A binder for this site on the carboxymuconolactone decarboxylase-like domain-containing protein faces a mixed surface. Aromatic rings and methionine lie among amides, lysines and acids, so it must cover nonpolar groups without leaving polar ones buried and unpaired.

Target sequence: MENKRLNMYKAAPELYKAMMSLENALQQTSLTPIEKELIKIRASQINGCAFCLNMHTRDARKIGETEQRIYLLNAWHEAGDLYSESEKAILRLTEEITLISKGGVSAETYQHAEKVLGVSKLAEVIMAAVVINGWNRIAISTELPID

Starting design, a helical minibinder of 94 residues: SHGFPNLSPAQQRQRHQQLLQDARELREMIRDLYQMRADYLAQLRQNAAQGGDPEEERRIRLMLKMVYFLIRHVKKEFRETLQMIREIEAAMRQ

Backbone model:
């Protein structure tokens, strides 16, 4: 069955291209491909975006992510050393940015991420989280089907 | 369902003109998307000629993936619009 909600590129092509430009800029950051996919998958899990989750779990496997790390990502707090300290800081920050209405980003999360990542990479993680949340909201609002 | 036979002749003509305009816009969007694809493919060739920076290659391939996604979806909508045009034209002949 056809998706009966609007096609965002048809309806607002310049705004859609602006989102593409943000995505393009994220490819020029210090974030590794694995770090980018972890951010995208975790935000997509929290927001319940099947379209984005399907895409980014597939992309993560293509660049060498393991099934174990993908399966356990929603429980990363309990996964011990499966994720590095840098990855844990990224994941905690990503969760709080995604769940922004539940209290914002705590001082503890921010300060720890800054210590572990440095200011430049902290900014890149914040923006990567913002951008994937934007894509999640577009996909969910327009009911994009999985392929 | 389209419901074209149930429209008045005036409603059929109005809907027909809307569909024709939609098809023209979709065709133009497809042309623009193919130009965008061509531009990124040129960037990919240029990167290879300049030593093949793997981070730049990954960036360009992500953008191409997004363009191919858009082409597929806009072309699907274009085909559906053309089918609706055929259907309303058949209804208008009755």
């Amino acid at each position: 069955m056809e998706n009966k909600r609007l096609n965002m590129y048809k309806a607002a092509p310049e705004l859609y291209k602006a989102m593409m430009s943000l995505e393009n800029a994220l490819q020029q950051t210090s974030l590794t491909p694995i770090e980018k996919e972890l951010i995208k998958i975790r935000a997509s899990q929290i927001n319940g975006c099947a379209f984005c989750l399907n895409m980014h779990t597939r992309d993560a496997r293509k660049i060498g992510e393991t099934e174990q790390r993908i399966y356990l990502l929603n429980a990363w707090h309990e996964a011990g050393d499966l994720y590095s300290e840098s990855e844990k800081a990224i994941l905690r920050l990503t969760e709080e940015i995604t769940l922004i209405s539940k209290g914002g980003v705590s001082a503890e999360t921010y300060q720890h991420a800054e210590k572990v990542l440095g200011v430049s990479k902290l900014a890149e993680v914040i923006m990567a989280a913002v951008v994937i949340n934007g894509w999640n909201r577009i996909a969910i609002s327009t009911e994009l089907p999985i392929d | 369902s389209h419901g074209f036979p149930n429209l008045s002749p005036a409603q059929q003509r109005q809907r027909h003109q809307q569909l024709l305009q939609d098809a023209r816009e979709l065709r133009e969007m497809i042309r623009d998307l193919y130009q965008m694809r061509a531009d990124y493919l040129a960037q990919l060739r240029q990167n290879a000629a300049q030593g093949g920076d793997p981070e730049e290659e990954r960036r360009i391939r992500l953008m191409l993936k997004m363009v191919y996604f858009l082409i597929r979806h806009v072309k699907k909508e274009f085909r559906e619009t053309l089918q609706m045009i055929r259907e309303i034209e058949a209804a208008m002949r009755q």

All structures and outcomes here are computed, so the rankings reflect predictions and involve no measured affinities. Each trial mutates the best binder so far, called the reference, and is compared with it.

## Trial 1: Position 26

What does L to Y at position 26, in the binder's first helix, do?

Prediction: The variant scores above the start and becomes the reference. Tyrosine lies against target K10, as leucine does, perhaps offering the lysine a broader surface. Binder D22 and E25 gain salt bridges to K10, while binder E77 loses its own and touches target N7.

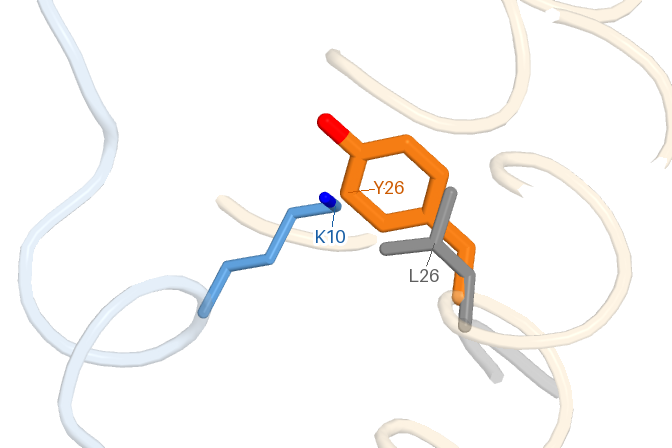
L to Y at position 26 beside target K10, with the old side chain gray, the new one orange and the target blue. The close-ups each come from a single predicted structure, whose polar contacts are dashed; the text counts only contacts that most of the models share.

## Trial 2: Positions 55 and 74

What follows from E to K at position 55 and V to N at position 74, both in the second helix?

Prediction: The modelled interaction gets stronger, and both mutations are kept. Binder E55 has no stable partner, but lysine rests on target Q28 and hydrogen-bonds to the T29 backbone. Binder V74 only grazes target N7 and Y9, whereas asparagine hydrogen-bonds to N7. Either new bond could contribute.

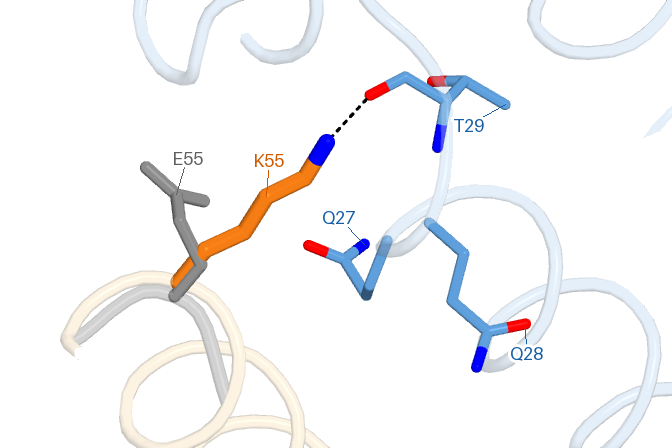
E to K at position 55, with target Q27, Q28 and T29.

## Trial 3: Positions 15 and 25

How does the first helix take R to P at position 15 with E to D at position 25?

Prediction: Predicted binding is essentially unchanged, and the reference stays. Neither residue at 15 steadily contacts the target. The shorter acid at 25 loses the salt bridge to target K10, suggesting that this bridge is dispensable.

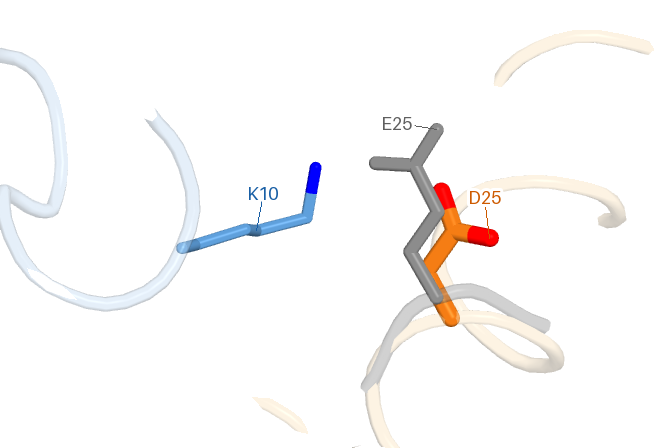
E to D at position 25, with target K10.

## Trial 4: Position 65

Does K to R at position 65, in the second helix, matter?

Prediction: It scores about level with the reference, so lysine remains. Both positive side chains form a salt bridge with target D59, which seems to accept either shape.

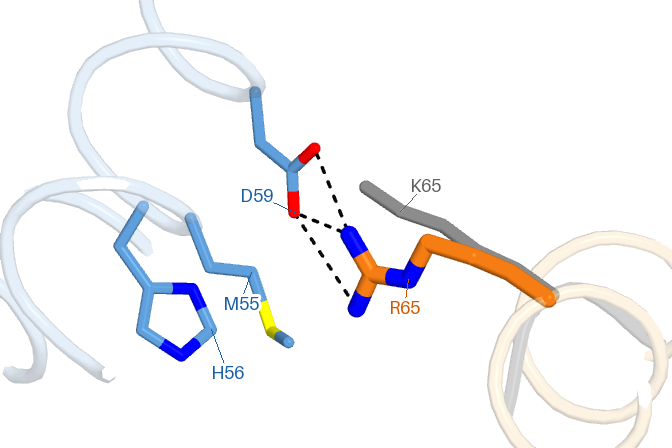
K to R at position 65, with target M55, H56 and D59.

## Trial 5: Positions 29 and 33

What about M to W at position 29 and L to I at position 33, a turn apart in the first helix?

Prediction: Predicted affinity falls, and neither is kept. Methionine touches target Y9 and K10, while tryptophan meets K10 and P13. Isoleucine retains leucine's contact with Y9. Binder D32 and M36 gain contacts, but binder D22 loses its bridge to K10. The bulky ring or isoleucine's branching near the backbone may disturb the fit.

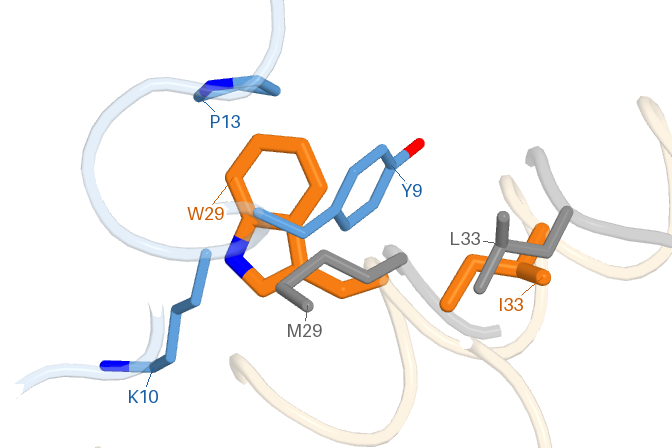
M to W at position 29 and L to I at position 33, with target Y9, K10 and P13.

## Trial 6: Positions 62 and 74

How do L to A at position 62 and N to Q at position 74 fare in the second helix?

Prediction: Predicted binding is improved, giving a new reference. Alanine still touches target Q27, so leucine's bulk seems unnecessary. Glutamine keeps the hydrogen bond to target N7 and, being longer, also reaches Y9. That may help, although the mutations are not separated. Binder E77 loses its contacts with N7.

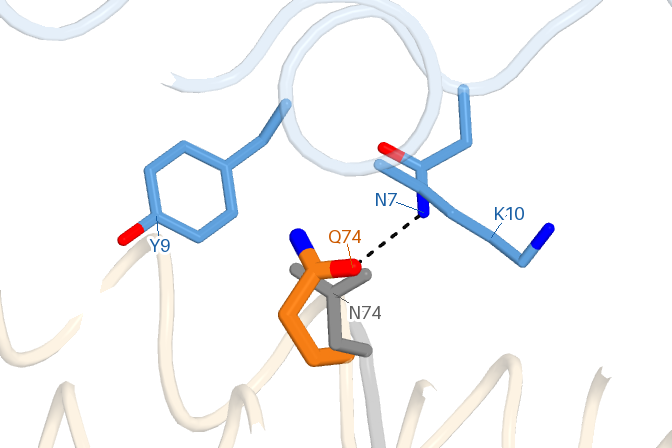
N to Q at position 74, with target N7, Y9 and K10.

## Trial 7: Positions 58 and 59

What happens with R to V at position 58 and R to T at position 59, in the second helix?

Prediction: The pair scores below the reference and is dropped. Position 58 is marginal either way, skimming target P33 before and Q27 after. Binder R59 hydrogen-bonds to target N24 and lies along Q27 and Q28; threonine keeps only Q27. Lost reach is a plausible cause, and both new residues also suit helices less well.

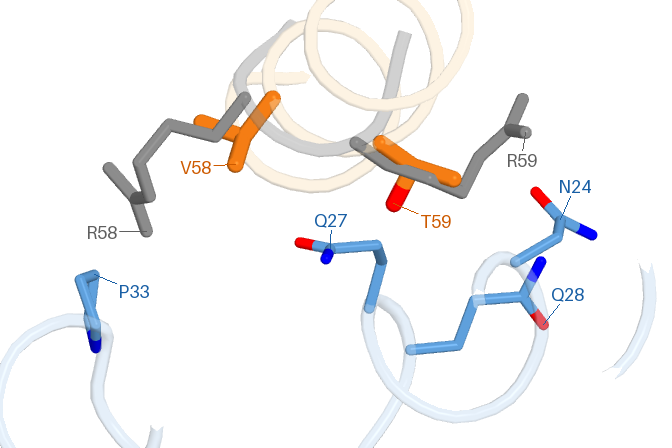
R to V at position 58 and R to T at position 59, with target N24, Q27, Q28 and P33.

## Trial 8: Positions 22 and 66

What comes of D to W at position 22 and M to R at position 66, one in each helix?

Prediction: The modelled interaction gets weaker, so the reference stands. Tryptophan touches target K10 but forfeits aspartate's salt bridge. Binder M66 sits against target M20, E23 and W135. Arginine keeps the last two and pairs its charge with E23, but leaves M20 and approaches the positive target K40. Repulsion, lost packing or the missing bridge could each be responsible.

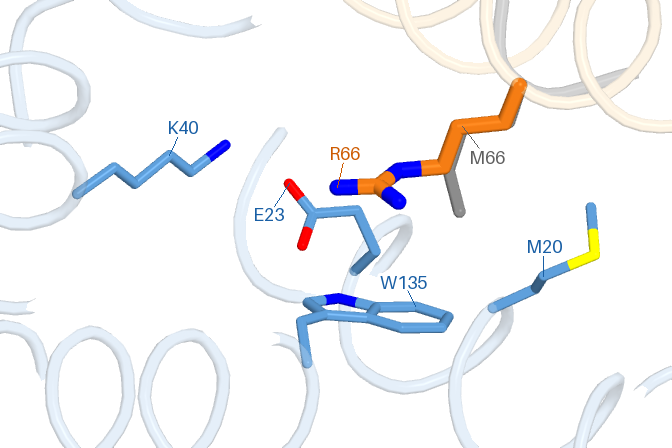
M to R at position 66, with target M20, E23, K40 and W135.

## Trial 9: Positions 25 and 69

How does E to A at position 25 combine with F to Y at position 69?

Prediction: The predicted effect is neutral, and neither is adopted. Alanine gives up the salt bridge to target K10. On the second helix, either ring at 69 meets target F51, and the added hydroxyl brings no evident advantage.

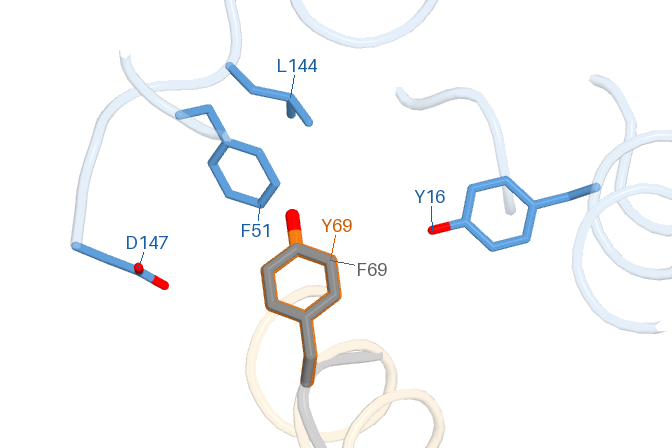
F to Y at position 69, with target Y16, F51, L144 and D147.

## Trial 10: Position 4

What is the effect of F to R at position 4, in a binder loop?

Prediction: Predicted affinity holds about steady, leaving the reference in place. Phenylalanine touches target M1, while arginine finds no lasting partner. This contact between chain ends probably contributes little.

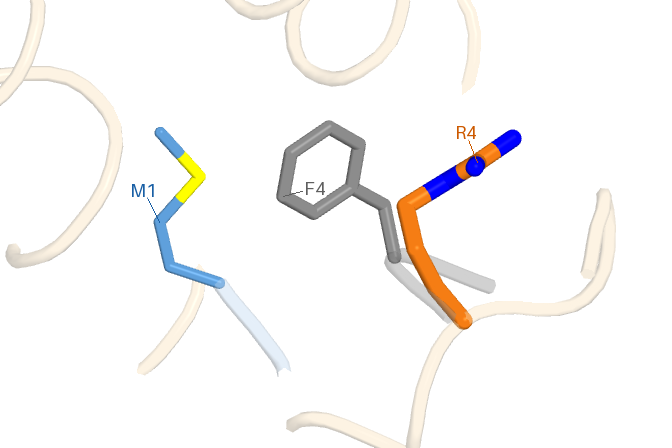
F to R at position 4, with target M1.

## Trial 11: Positions 29 and 77

Where do M to A at position 29 and E to D at position 77 leave the design?

Prediction: Predicted affinity rises, and both join the reference. Alanine keeps contact with target Y9 but releases K10. On the second helix, aspartate preserves the salt bridge to target K4 and adds a hydrogen bond to N7. Binder Y26 now reaches target N7, and binder M36 meets target K17 and M20. The shorter side chains may together let the helices settle more closely against the target.

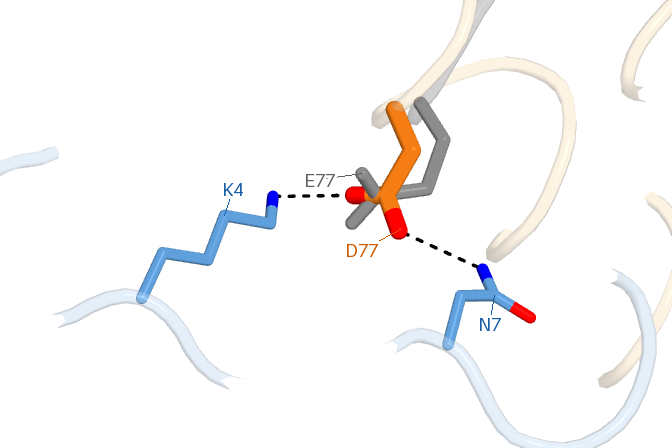
E to D at position 77, with target K4 and N7.

## Trial 12: Position 25

What does E to D at position 25 do alone?

Prediction: The variant scores about the same, and glutamate stays. Aspartate still touches target K10 without forming the salt bridge, and binder F69 slips off target L144. Neither lost contact appears critical.

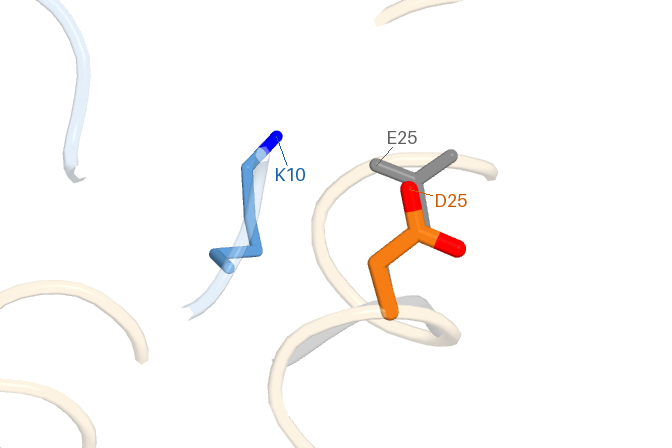
E to D at position 25, beside target K10.

## Trial 13: Positions 40 and 55

Do Y to L at position 40 and K to R at position 55 change anything?

Prediction: Predicted binding is roughly unchanged, so neither carries forward. Position 40, in the first helix, has no steady target contact in either form. Lysine at 55 hydrogen-bonds to the backbone of target T29, and arginine to that of both Q28 and T29, so either donor seems adequate. Binder R59 gains packing with target N24, while binder M36 leaves target M20.

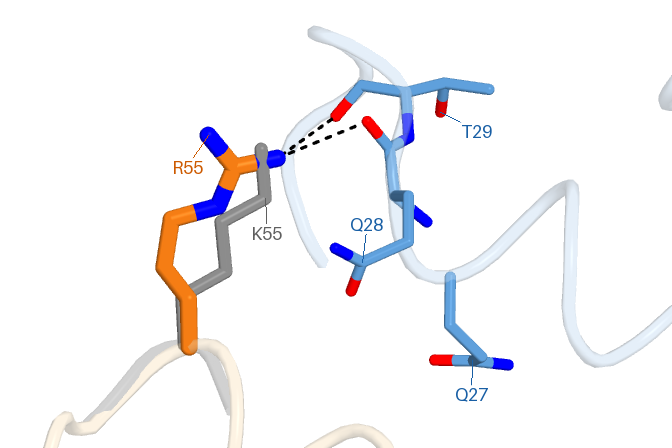
K to R at position 55, with target Q27, Q28 and T29.

## Trial 14: Positions 33 and 74

What results from L to R at position 33 with Q to D at position 74?

Prediction: The variant scores far below the reference and is discarded. Binder L33 and Q74 both lie against target Y9, and Q74 hydrogen-bonds to target N7. The variant cannot be placed reliably, so its contacts offer no explanation. One possibility is that charges are costly to bury beside that ring.

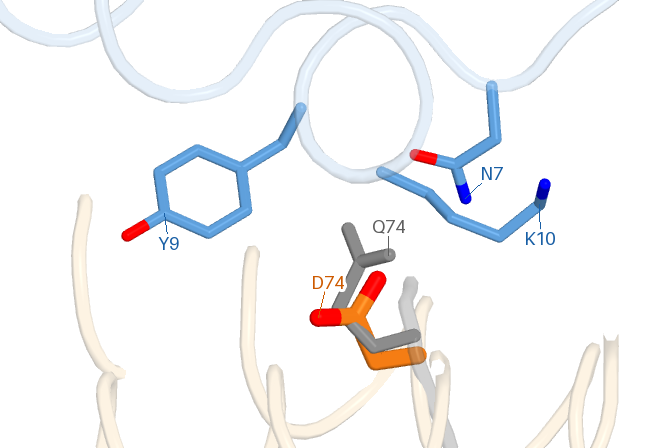
Q to D at position 74, overlaid on the reference's pose, with target N7, Y9 and K10.

## Trial 15: Positions 22 and 33

How does the first helix respond to D to T at position 22 and L to P at position 33?

Prediction: The predicted effect is negative, and the reference is retained. Threonine loses the salt bridge to target K10. Proline still touches target Y9 but, lacking a backbone NH, may distort the helix. Consistent with that, binder A29 leaves Y9, and binder M36 shifts from target M20 to Y9.

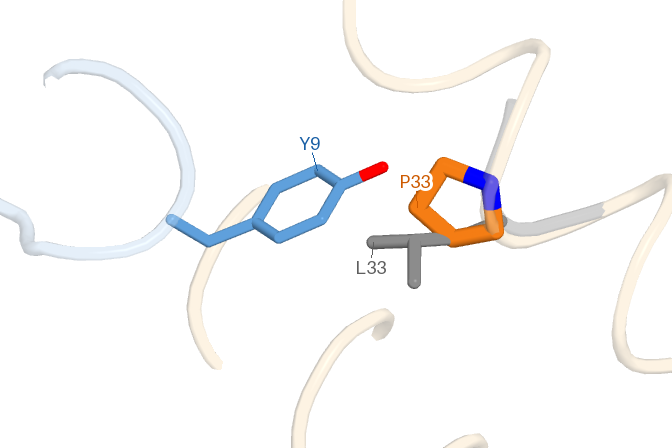
L to P at position 33, with target Y9.

## Trial 16: Positions 29 and 59

What do A to P at position 29 and R to K at position 59 bring?

Prediction: Predicted binding is reduced, and both are set aside. Proline keeps target Y9 and adds K10, yet binder D22, E25 and Y26 each lose a contact, suggesting a disturbed helix. Lysine stays along target Q27 and Q28 but hydrogen-bonds to Q28 instead of N24. Either mutation could carry the cost.

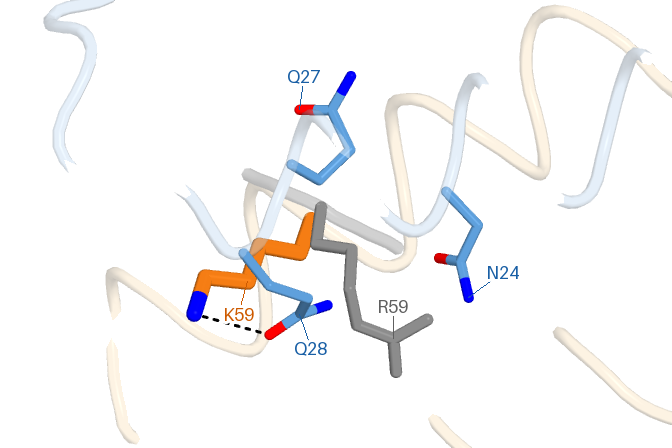
R to K at position 59, with target N24, Q27 and Q28.

## What the target wants

The best design comes from trial 11. It scores far above the start, has a confidently predicted interface, and carries the new residues Y26, A29, K55, A62, Q74 and D77.

Final sequence: SHGFPNLSPAQQRQRHQQLLQDAREYREAIRDLYQMRADYLAQLRQNAAQGGDPKEERRIRAMLKMVYFLIRHQKKDFRETLQMIREIEAAMRQ

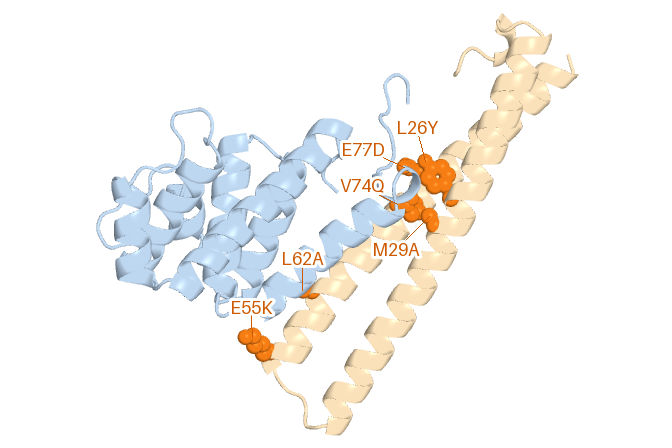
The final complex, with the target pale blue, the binder pale orange and side chains that differ from the start as orange spheres.

The predictions favor a nonpolar center, with binder L33, M36, M63, M66, F69 and L70 covering target Y9, Y16, M20, F51, W135 and L144. Small side chains suit binder positions 29 and 62. Tyrosine at 26, beside target K10, is the only gain tested in isolation.

Around that center, they favor matched polar groups: acids at binder 22 and 77 for target K10 and K4, a neutral amide at 74 for target N7, and arginine at 59 for target N24. Lysine or arginine serves at 55, facing the target T29 backbone, and at 65, facing target D59. Binder positions 4 and 25 appear tolerant.

Although the evidence comes from paired mutations, the predictions argue against proline at binder 29 or 33, a bulky ring at 29, a short side chain at 59, and charge at 33, 66 or 74.